# Antibody Fv variants against a DUF2190 family protein

Target, a DUF2190 family protein from Eubacteriales (possibly a single domain of it): MNYNQIGDVTATFRTSGNVLVGDLVSLKENSTVQSAAADEEIIGVCVSKNGIYAGVQVRGGVTVACADSALKVGYRQLKAAADNKIALGTAGAYHLVVSVDTAAETAMVLL

Starting Fv: VH: QVQLVQSGAEVAKPGTSVKLSCKASGYTSTDYSDQWVKQRPGQGLEWIGTIDYEDGDTGYAQKFQGKATLTADKSSKTVYMHLSSLASEDSAVYYCARIEYGKPESKIYWGQGTSVTVSS VL: DIVMTQSHLSMSTSLGDPVSITCKASQDILFQLAWYQQKPGQSPRRLIYSARRRDIGVPDRFTGSGAGTDFTFTISSVQAEDLAVYYCQQHLRKLLTFGGGTKLEIK

Predicted starting complex, target first:
């Protein structure tokens, strides 16, 4: 089943630093995102860029690289890891992990 | 400025072991991982394994399982690679590289390489 | 294992010309690709990571592009000091793998 594009919500943010399409992003300050550093809360994925503004998907399904081999399906607390990956967190928001591909080390998550 | 200094050249007999080191100078970050790379003369780069400094988590290429063991000494900021049961195919230059996870971007540093020669 | 293939073992170019080196992954690796430069007698140096991000201190003439399985490393204007072997490396999986390398020769 394809979860991409189901219930996607995109909002426009200013960018701080070199945010690229495909980046997991975090909030830096009011209405401003940055590429998520390790341990930061994930608010979405950059899906478009126009100058200093990014379109950020804040709801819906995304396929992301997974740094944590222990990740399983279900509601999990997630954080950013290095190199634009996700990892299990011990605090913060829960995200639904729809599927895990252990061979590819990727996961489909709902934001 | 971070410099990675690797231990000196090794000449060893088949069936023995060597322990290589990789040490940072002038640096104190604790959020890093080290990868180790093998290069035989005239050949390409071959990944051996990686160690995460913070929790000691390691991963190895299948052909190096049982051959290489990575450990870290947190107090000295030194990572060690132990190569066991040396054979002629282990003769190579071995590089360490340290990836520091910083905000918002990572930094990578390379050691100068350590030559290991296994001679019968 | 994810096999990384660089179809050209060597390439010749002239100073000031652009050159592109390709790398193909055996499976989808998203943007999780690095490019390394190794000059004769020297340690490798990472130039690009996450397919498109230049490492600190890497000149603007070096760029990376691609996603999924097909990746390209480009030098916009080749300089004499760019004589080296260039390797791609996937970093999606913990089991990292290098491509076989492409030697850049300057006429």
């Amino acid at each position: 089943m394809n979860y991409n594009q189901i219930g996607d919500v995109t909002a426009t943010f200013r960018t701080s630093g070199n945010v690229l399409v495909g980046d997991l992003v975090s909030l830096k300050e009011n209405s401003t995102v940055q590429s998520a550093a390790a341990d930061e809360e994930i608010i979405g994925v950059c899906v478009s860029k126009n100058g200093i503004y990014a379109g950020v998907q804040v709801r819906g399904g995304v396929t992301v690289a997974c740094a944590d081999s222990a990740l399983k399906v279900g509601y999990r607390q997630l954080k950013a890891a290095a190199d634009n990956k996700i990892a299990l967190g011990t605090a913060g928001a829960y995200h639904l992990v729809v599927s895990v591909d252990t061979a590819a080390e990727t996961a489909m998550v709902l934001l | 400025q971070v410099q990675l200094v690797q231990s000196g050249a090794e000449v060893a007999k088949p069936g023995t072991s060597v322990k290589l080191s990789c040490k940072a100078s002038g640096y104190t970050s604790t959020d890093y991982s080290d990868q180790w790379v093998k290069q035989r003369p005239g050949q390409g780069l071959e990944w051996i394994g990686t160690i995460d400094y913070e929790d000691g988590d390691t991963g190895y290429a299948q052909k190096f399982q049982g051959k290489a063991t990575l450990t870290a000494d947190k107090s000295s900021k030194t990572v060690y690679m132990h190569l066991s049961s040396l054979a002629s195919e282990d003769s190579a230059v071995y590089y360490c590289a340290r990836i520091e996870y910083g905000k918002p971007e990572s930094k990578i540093y390379w050691g100068q390489g350590t030559s290991v020669t296994v001679s019968s | 294992d994810i096999v990384m293939t660089q179809s050209h073992l060597s390439m010749s170019t002239s100073l000031g010309d652009p050159v592109s080196i390709t790398c193909k992954a055996s499976q989808d690796i998203l943007f999780q690709l690095a490019w390394y430069q190794q000059k004769p007698g020297q340690s490798p140096r990472r130039l690009i990571y996450s397919a498109r991000r230049r490492d600190i201190g890497v000149p603007d003439r070096f760029t990376g592009s691609g996603a999924g399985t097909d990746f390209t490393f480009t030098i916009s204007s080749v300089q004499a000091e760019d004589l080296a072997v260039y390797y791609c490396q996937q970093h999606l999986r913990k089991l990292l793998t290098f491509g076989g390398g492409t030697k850049l020769e300057i006429k």

The site spans strands and loops of the target: Asn18 to Asp23, Gln34 to Ala38 with Glu40, Thr63 to Ala67, Ala82 to Lys85, and Ala103 to Thr106. It mixes small hydrophobic side chains with polar and mostly acidic charged groups. The starting Fv meets it mainly through the three VL CDRs.

All structures and binding effects here are computed, not measured. Numbering runs sequentially along each chain, and VH or VL marks the binder's residues. Each variant is built on and compared with the working design, the best one so far.

## VL Gln32 to Lys

VL Gln32, in CDR-L1, rests against target Ala65 and Lys85 and hydrogen-bonds to the backbone of Asp83. The mutation is predicted to make the Fv bind worse and is dropped. The variant cannot be placed reliably on the target, but a positive charge beside target Lys85 may suit this spot less than a neutral amide.

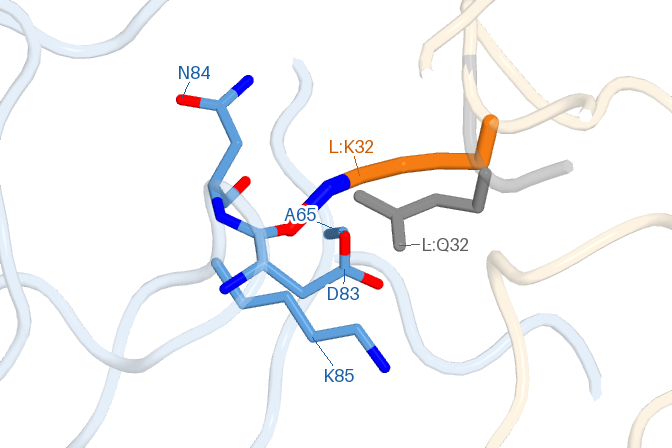
VL Gln32 to Lys near target Ala65, Asp83 and Lys85, with the old side chain gray, the new one orange and target residues blue. In every panel, a dashed line is a polar contact in that particular model; the text counts only contacts that most of the models share.

## VL Arg53 to Glu

VL Arg53, in CDR-L2, forms a salt bridge with target Asp23, lies against Leu20, and hydrogen-bonds to Ser35 and the Asn18 backbone. In predicted binding, glutamate is a large step backward, and arginine stays. The binding geometry is uncertain, though reversing the charge would presumably turn attraction to Asp23 into repulsion.

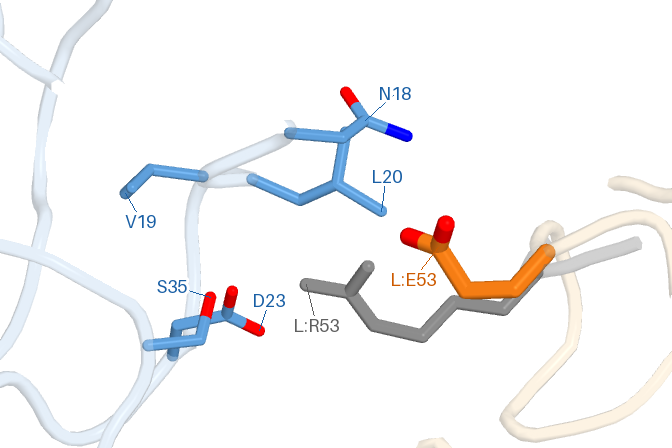
VL Arg53 to Glu, laid onto the earlier design's pose, with target Asn18, Leu20, Asp23 and Ser35.

## VL Phe31 to Leu and VL Gln32 to Tyr

VL Phe31 covers target Gly22, next to the Gln32 contacts with target Ala65, Asp83 and Lys85. Engineered into the working design, the pair is predicted to loosen binding greatly and is discarded. No dependable complex emerges. Losing the ring over glycine or crowding the amide's place could each be responsible.

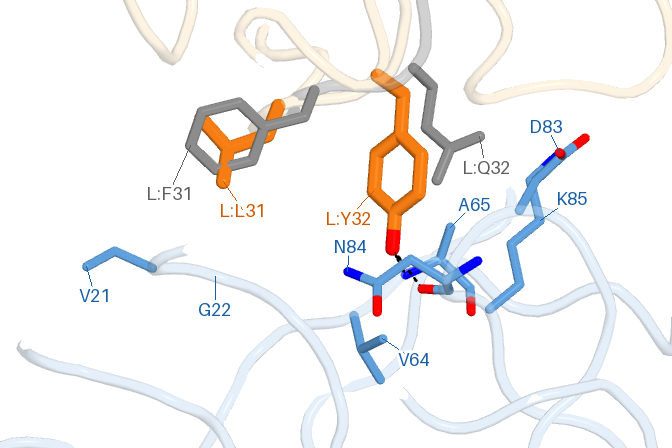
VL Phe31 to Leu and Gln32 to Tyr, with target Gly22, Ala65, Asp83 and Lys85.

## VL Arg52 to Phe and VL His91 to Trp

VL Arg52 lies along target Leu20 and hydrogen-bonds to the Val21 backbone. VL His91, in CDR-L3, bonds to target Lys85 through its own backbone. Introducing both mutations sharply decreases predicted affinity, so neither is kept. The pose is unresolved. Phenylalanine cannot donate arginine's hydrogen bond, and tryptophan may be too bulky, but the two effects cannot be separated.

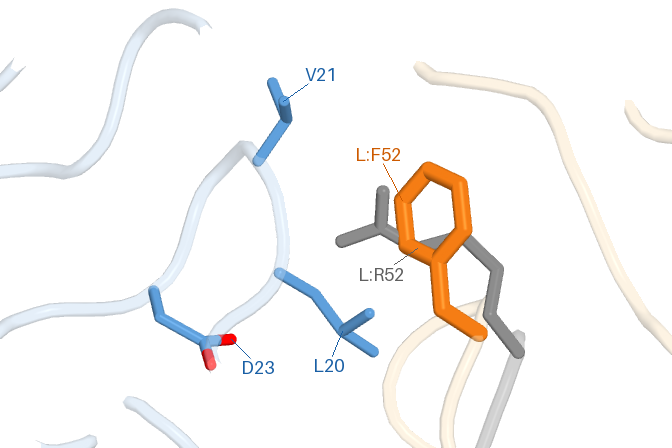
VL Arg52 to Phe, with target Leu20, Val21 and Asp23.

## VL Leu30 to Val and VL Tyr49 to His

VL Leu30 makes hydrophobic contact with target Val64 and Ala65, while framework VL Tyr49 has no lasting contact with the target. Together the mutations are predicted to make the Fv bind much worse and are set aside. Without a trustworthy pose the cause is open: valine may fall short of the patch, or histidine may support the neighboring loops less well.

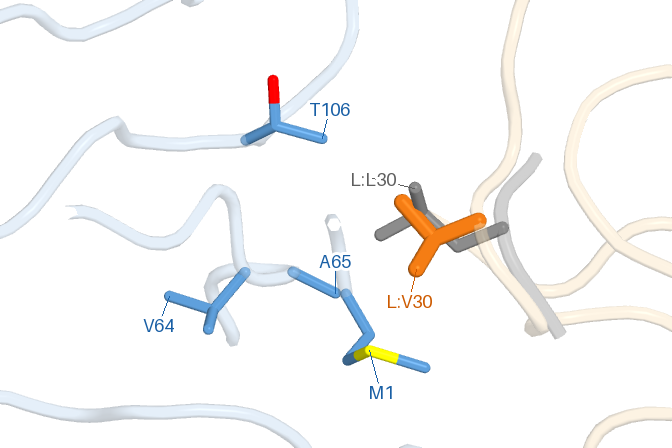
VL Leu30 to Val, with target Val64, Ala65 and Thr106.

## VL Phe31 to Gly and VL Tyr49 to Phe

These mutations replace the VL ring over target Gly22 and the framework tyrosine that makes no regular target contact. In terms of modelled binding, they are a major step backward, and the working design stands. The Fv finds no reliable placement. Glycine removes the side chain and makes the loop more flexible, a plausible cause, although the framework mutation may contribute.

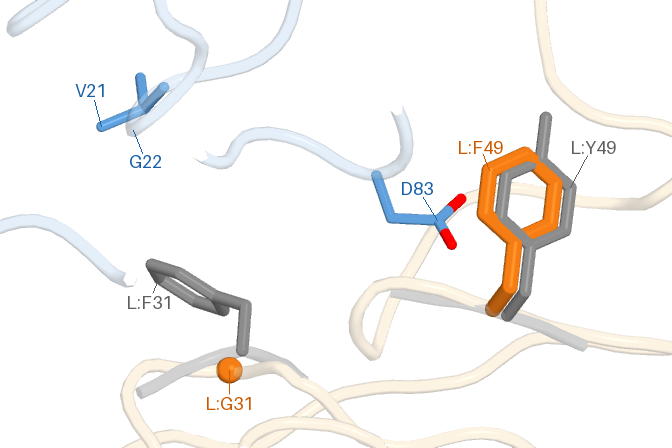
VL Phe31 to Gly and Tyr49 to Phe, with target Val21, Gly22 and Asp83.

## VH Pro104 to Arg and VL Phe31 to Tyr

VH Pro104, in CDR-H3, does not consistently reach the target, and VL Phe31 sits over target Gly22. Engineered into the working design, the pair is predicted to tighten binding greatly, and both are carried forward.

VH Arg104 lies against target Gln34 and Ala37, hydrogen-bonds to Gln34 and the Ser35 backbone, and forms a salt bridge with Glu40. VL Tyr31 covers target Val21 as well as Gly22, and VL His91 gains a hydrogen bond to target Asp83. The long, polar arginine appears to recruit more of the site while tyrosine preserves the ring, but neither is tested alone.

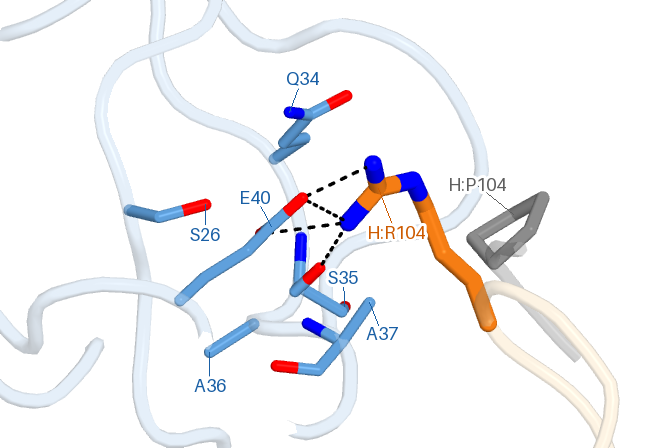
VH Pro104 to Arg, with target Gln34, Ser35, Ala37 and Glu40.

## VL Arg53 to His and VL His91 to Lys

VL Arg53 engages target Asn18, Leu20, Asp23 and Ser35, and VL His91 bonds to target Asp83 and Lys85. Introducing the pair decreases predicted affinity, and it is not retained.

VL His53 still touches Leu20 and hydrogen-bonds to Asp23, but loses the salt bridge and the bonds to Asn18 and Ser35. VL Lys91 keeps the backbone bond and forms a salt bridge with Asp83. CDR-H3 gains backbone bonds to target Ala38 and Asp83, while contacts with target Ala82 and Gln34 recede, as does that of VL Arg52 with Leu20. The gains may not offset the weakened CDR-L2 network.

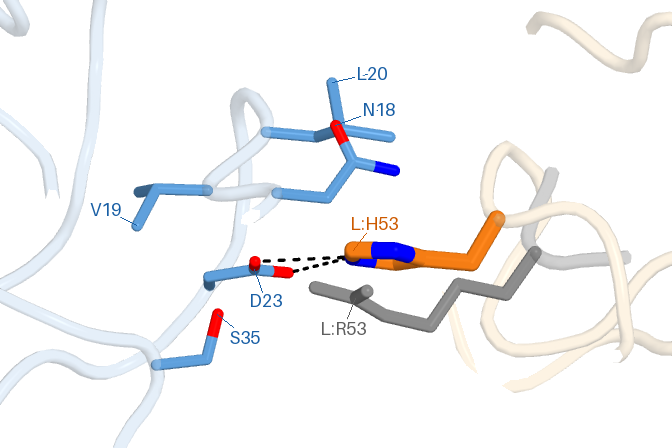
VL Arg53 to His, with target Asn18, Leu20, Asp23 and Ser35.

## VL Ser50 to Glu

VL Ser50, in CDR-L2, only grazes target Asp83. Glutamate is predicted to make the Fv bind worse, so serine remains. The new carboxylate presses against Asp83 and comes close to target Asp23, and VL His91 loses its bond to Asp83. Repulsion between the acids probably outweighs a new salt bridge from VL Arg52 to Asp23.

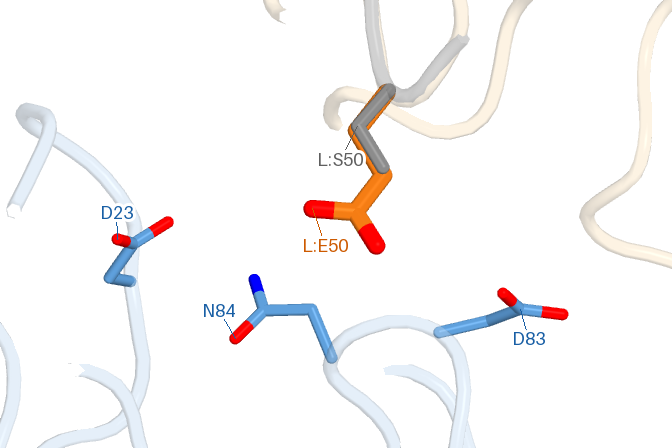
VL Ser50 to Glu, with target Asp23, Asp83 and Asn84.

## VH Glu105 to Tyr

VH Glu105, in CDR-H3, has no persistent partner on the target. In predicted binding, tyrosine is an improvement, and it joins the working design.

The ring only brushes target Asp23, Ser35 and Asp83, but its neighbors shift. VH Lys103 and Arg104 gain backbone-to-backbone hydrogen bonds with target Ala38 and Asp83, respectively. Arg104 settles against Ser35, giving up its Gln34 packing and Glu40 salt bridge, and VH Tyr101 leaves target Ala82. Removing a negative charge near the aspartates likely helps the loop seat itself.

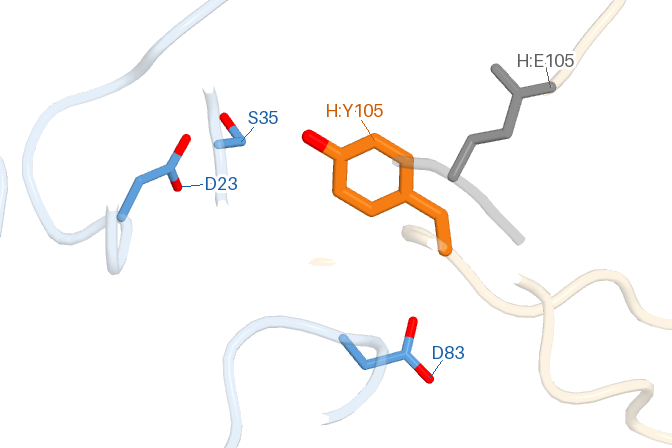
VH Glu105 to Tyr, with target Asp23, Ser35 and Asp83.

## VL Arg52 to Lys

VL Arg52 contacts target Leu20 and the Val21 backbone. Engineered into the working design, lysine is expected to loosen binding and is rejected. It barely reaches Leu20, and the hydrogen bond is gone. Since the charge is unchanged, arginine's reach and flat guanidinium group seem to be what matter.

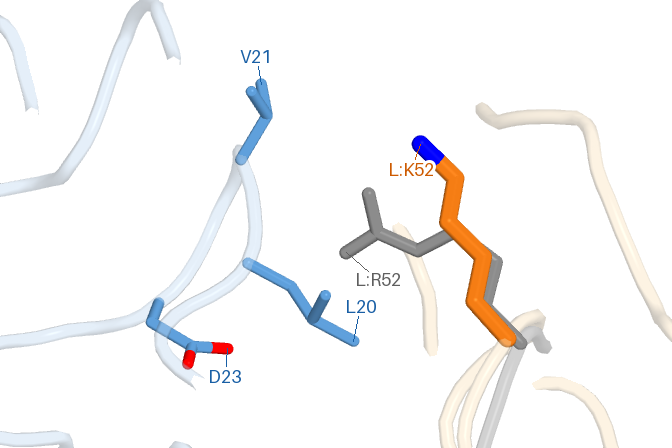
VL Arg52 to Lys, with target Leu20, Val21 and Asp23.

## VL Tyr31 to Ser and VL Arg53 to Asn

VL Tyr31 now touches target Val21 and Gly22 only lightly, while VL Arg53 holds target Asn18, Leu20 and Asp23. Introducing both mutations greatly decreases predicted affinity, and the working design is unchanged. No credible pose results. Both side chains shrink and the charge facing Asp23 disappears, so either mutation could be at fault.

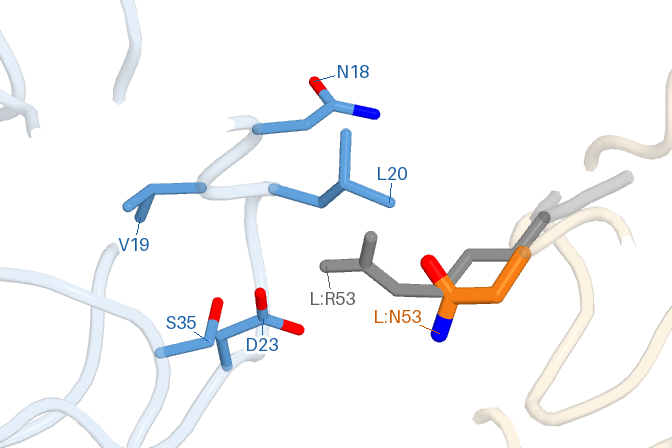
VL Arg53 to Asn, with target Asn18, Leu20 and Asp23.

## VH Tyr105 to Leu and VL Arg52 to Leu

VH Tyr105 skims target Asp23, Ser35 and Asp83, and VL Arg52 contacts target Leu20 and Val21. The leucines are predicted to make the Fv bind far worse and are dropped. VL Leu52 keeps the Leu20 contact but cannot bond to the Val21 backbone. VH Leu105 falls out of contact, and VH Arg104 no longer rests against Ser35. Hydrophobic bulk alone seems insufficient, though each mutation's share is unknown.

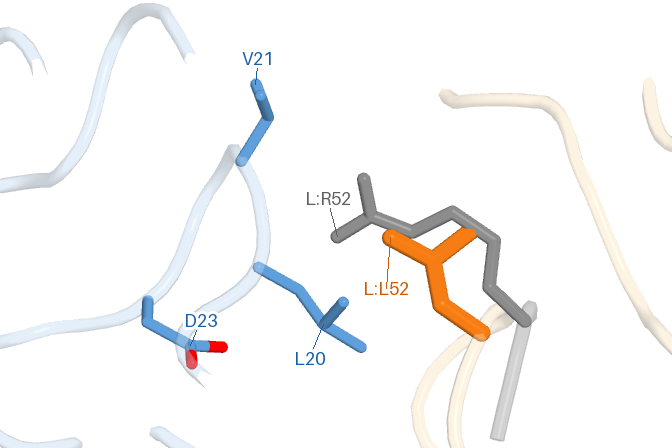
VL Arg52 to Leu, with target Leu20, Val21 and Asp23.

## VH Asp34 to Met and VL Leu92 to Ile

VH Asp34, in CDR-H1, makes no sustained target contact. VL Leu92 touches target Ala65, Ala104 and Thr106 and bonds to Lys85 through its backbone. In terms of computed binding, the pair is an improvement, and both are adopted.

VH Met34 also stays off the target, and VL Ile92 retains only the Ala65 contact and the backbone bond. The contacts do not explain the gain, which may arise within the Fv.

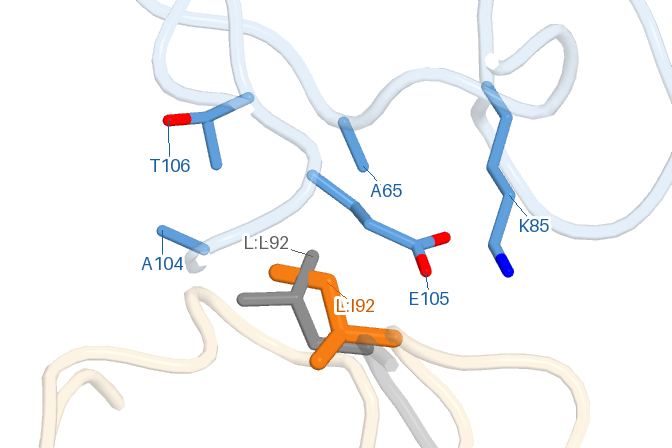
VL Leu92 to Ile, with target Ala65, Lys85, Ala104 and Thr106.

## VH Arg104 to Leu and VL Arg53 to Lys

VH Arg104 lies against target Ser35 and Ala37 and bonds to the Ser35 and Asp83 backbones. VL Arg53 engages target Asn18, Leu20 and Asp23. Engineered into the working design, the mutations are predicted to loosen binding substantially, so both arginines stay.

Most contacts survive, including the Asp23 salt bridge. However, VH Leu104 loses the bond to the Ser35 backbone, and VL Lys53 loses the one to Asn18. Those bonds, or the charge lost at VH 104, may account for the decline.

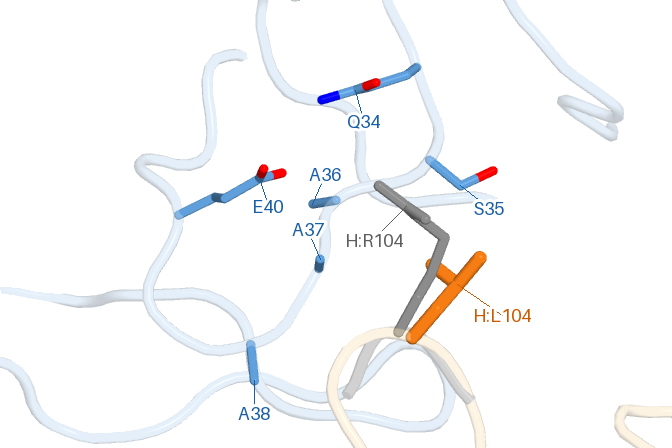
VH Arg104 to Leu, with target Gln34, Ser35, Ala37 and Glu40.

## The resulting design

The best design overall carries VH Asp34 to Met, Pro104 to Arg and Glu105 to Tyr, with VL Phe31 to Tyr and Leu92 to Ile. It is predicted to bind far better than the starting Fv, and its interface is modelled with confidence.

Final sequence: VH: QVQLVQSGAEVAKPGTSVKLSCKASGYTSTDYSMQWVKQRPGQGLEWIGTIDYEDGDTGYAQKFQGKATLTADKSSKTVYMHLSSLASEDSAVYYCARIEYGKRYSKIYWGQGTSVTVSS VL: DIVMTQSHLSMSTSLGDPVSITCKASQDILYQLAWYQQKPGQSPRRLIYSARRRDIGVPDRFTGSGAGTDFTFTISSVQAEDLAVYYCQQHIRKLLTFGGGTKLEIK

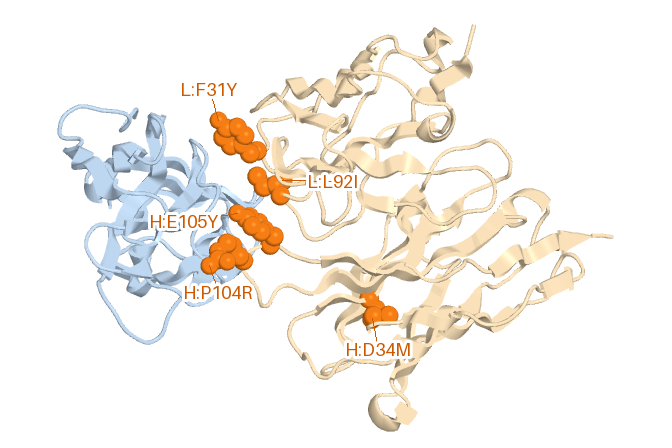
The whole final complex, with the target pale blue, the binder pale orange and side chains that differ from the start as orange spheres.

## What the target wants from a binder

The predictions favor arginines that combine packing with hydrogen bonds to the target's backbone: VL Arg52 at Leu20 and Val21, VL Arg53 at Asn18, Leu20 and Asp23, and VH Arg104 at Ser35 and Ala37. Lysine falls short at VL 52, and every variant replacing one of these arginines is predicted to bind worse.

They also favor the neutral amide of VL Gln32 between target Ala65, Asp83 and Lys85. Evidence from paired mutations supports an aromatic ring at VL 31 and aliphatic side chains at VL 30 and 92, beside target Ala65. The final model is further held by VH Ser106 bonding to target Asp83, the VL 91 and 92 backbones bonding to Lys85, and VL Arg93 at target Ala103 and Glu105.

The clearest thing to avoid is negative charge near target Asp23 and Asp83. The predictions prefer serine at VL 50, arginine at VL 53 and tyrosine at VH 105 over glutamate in each place.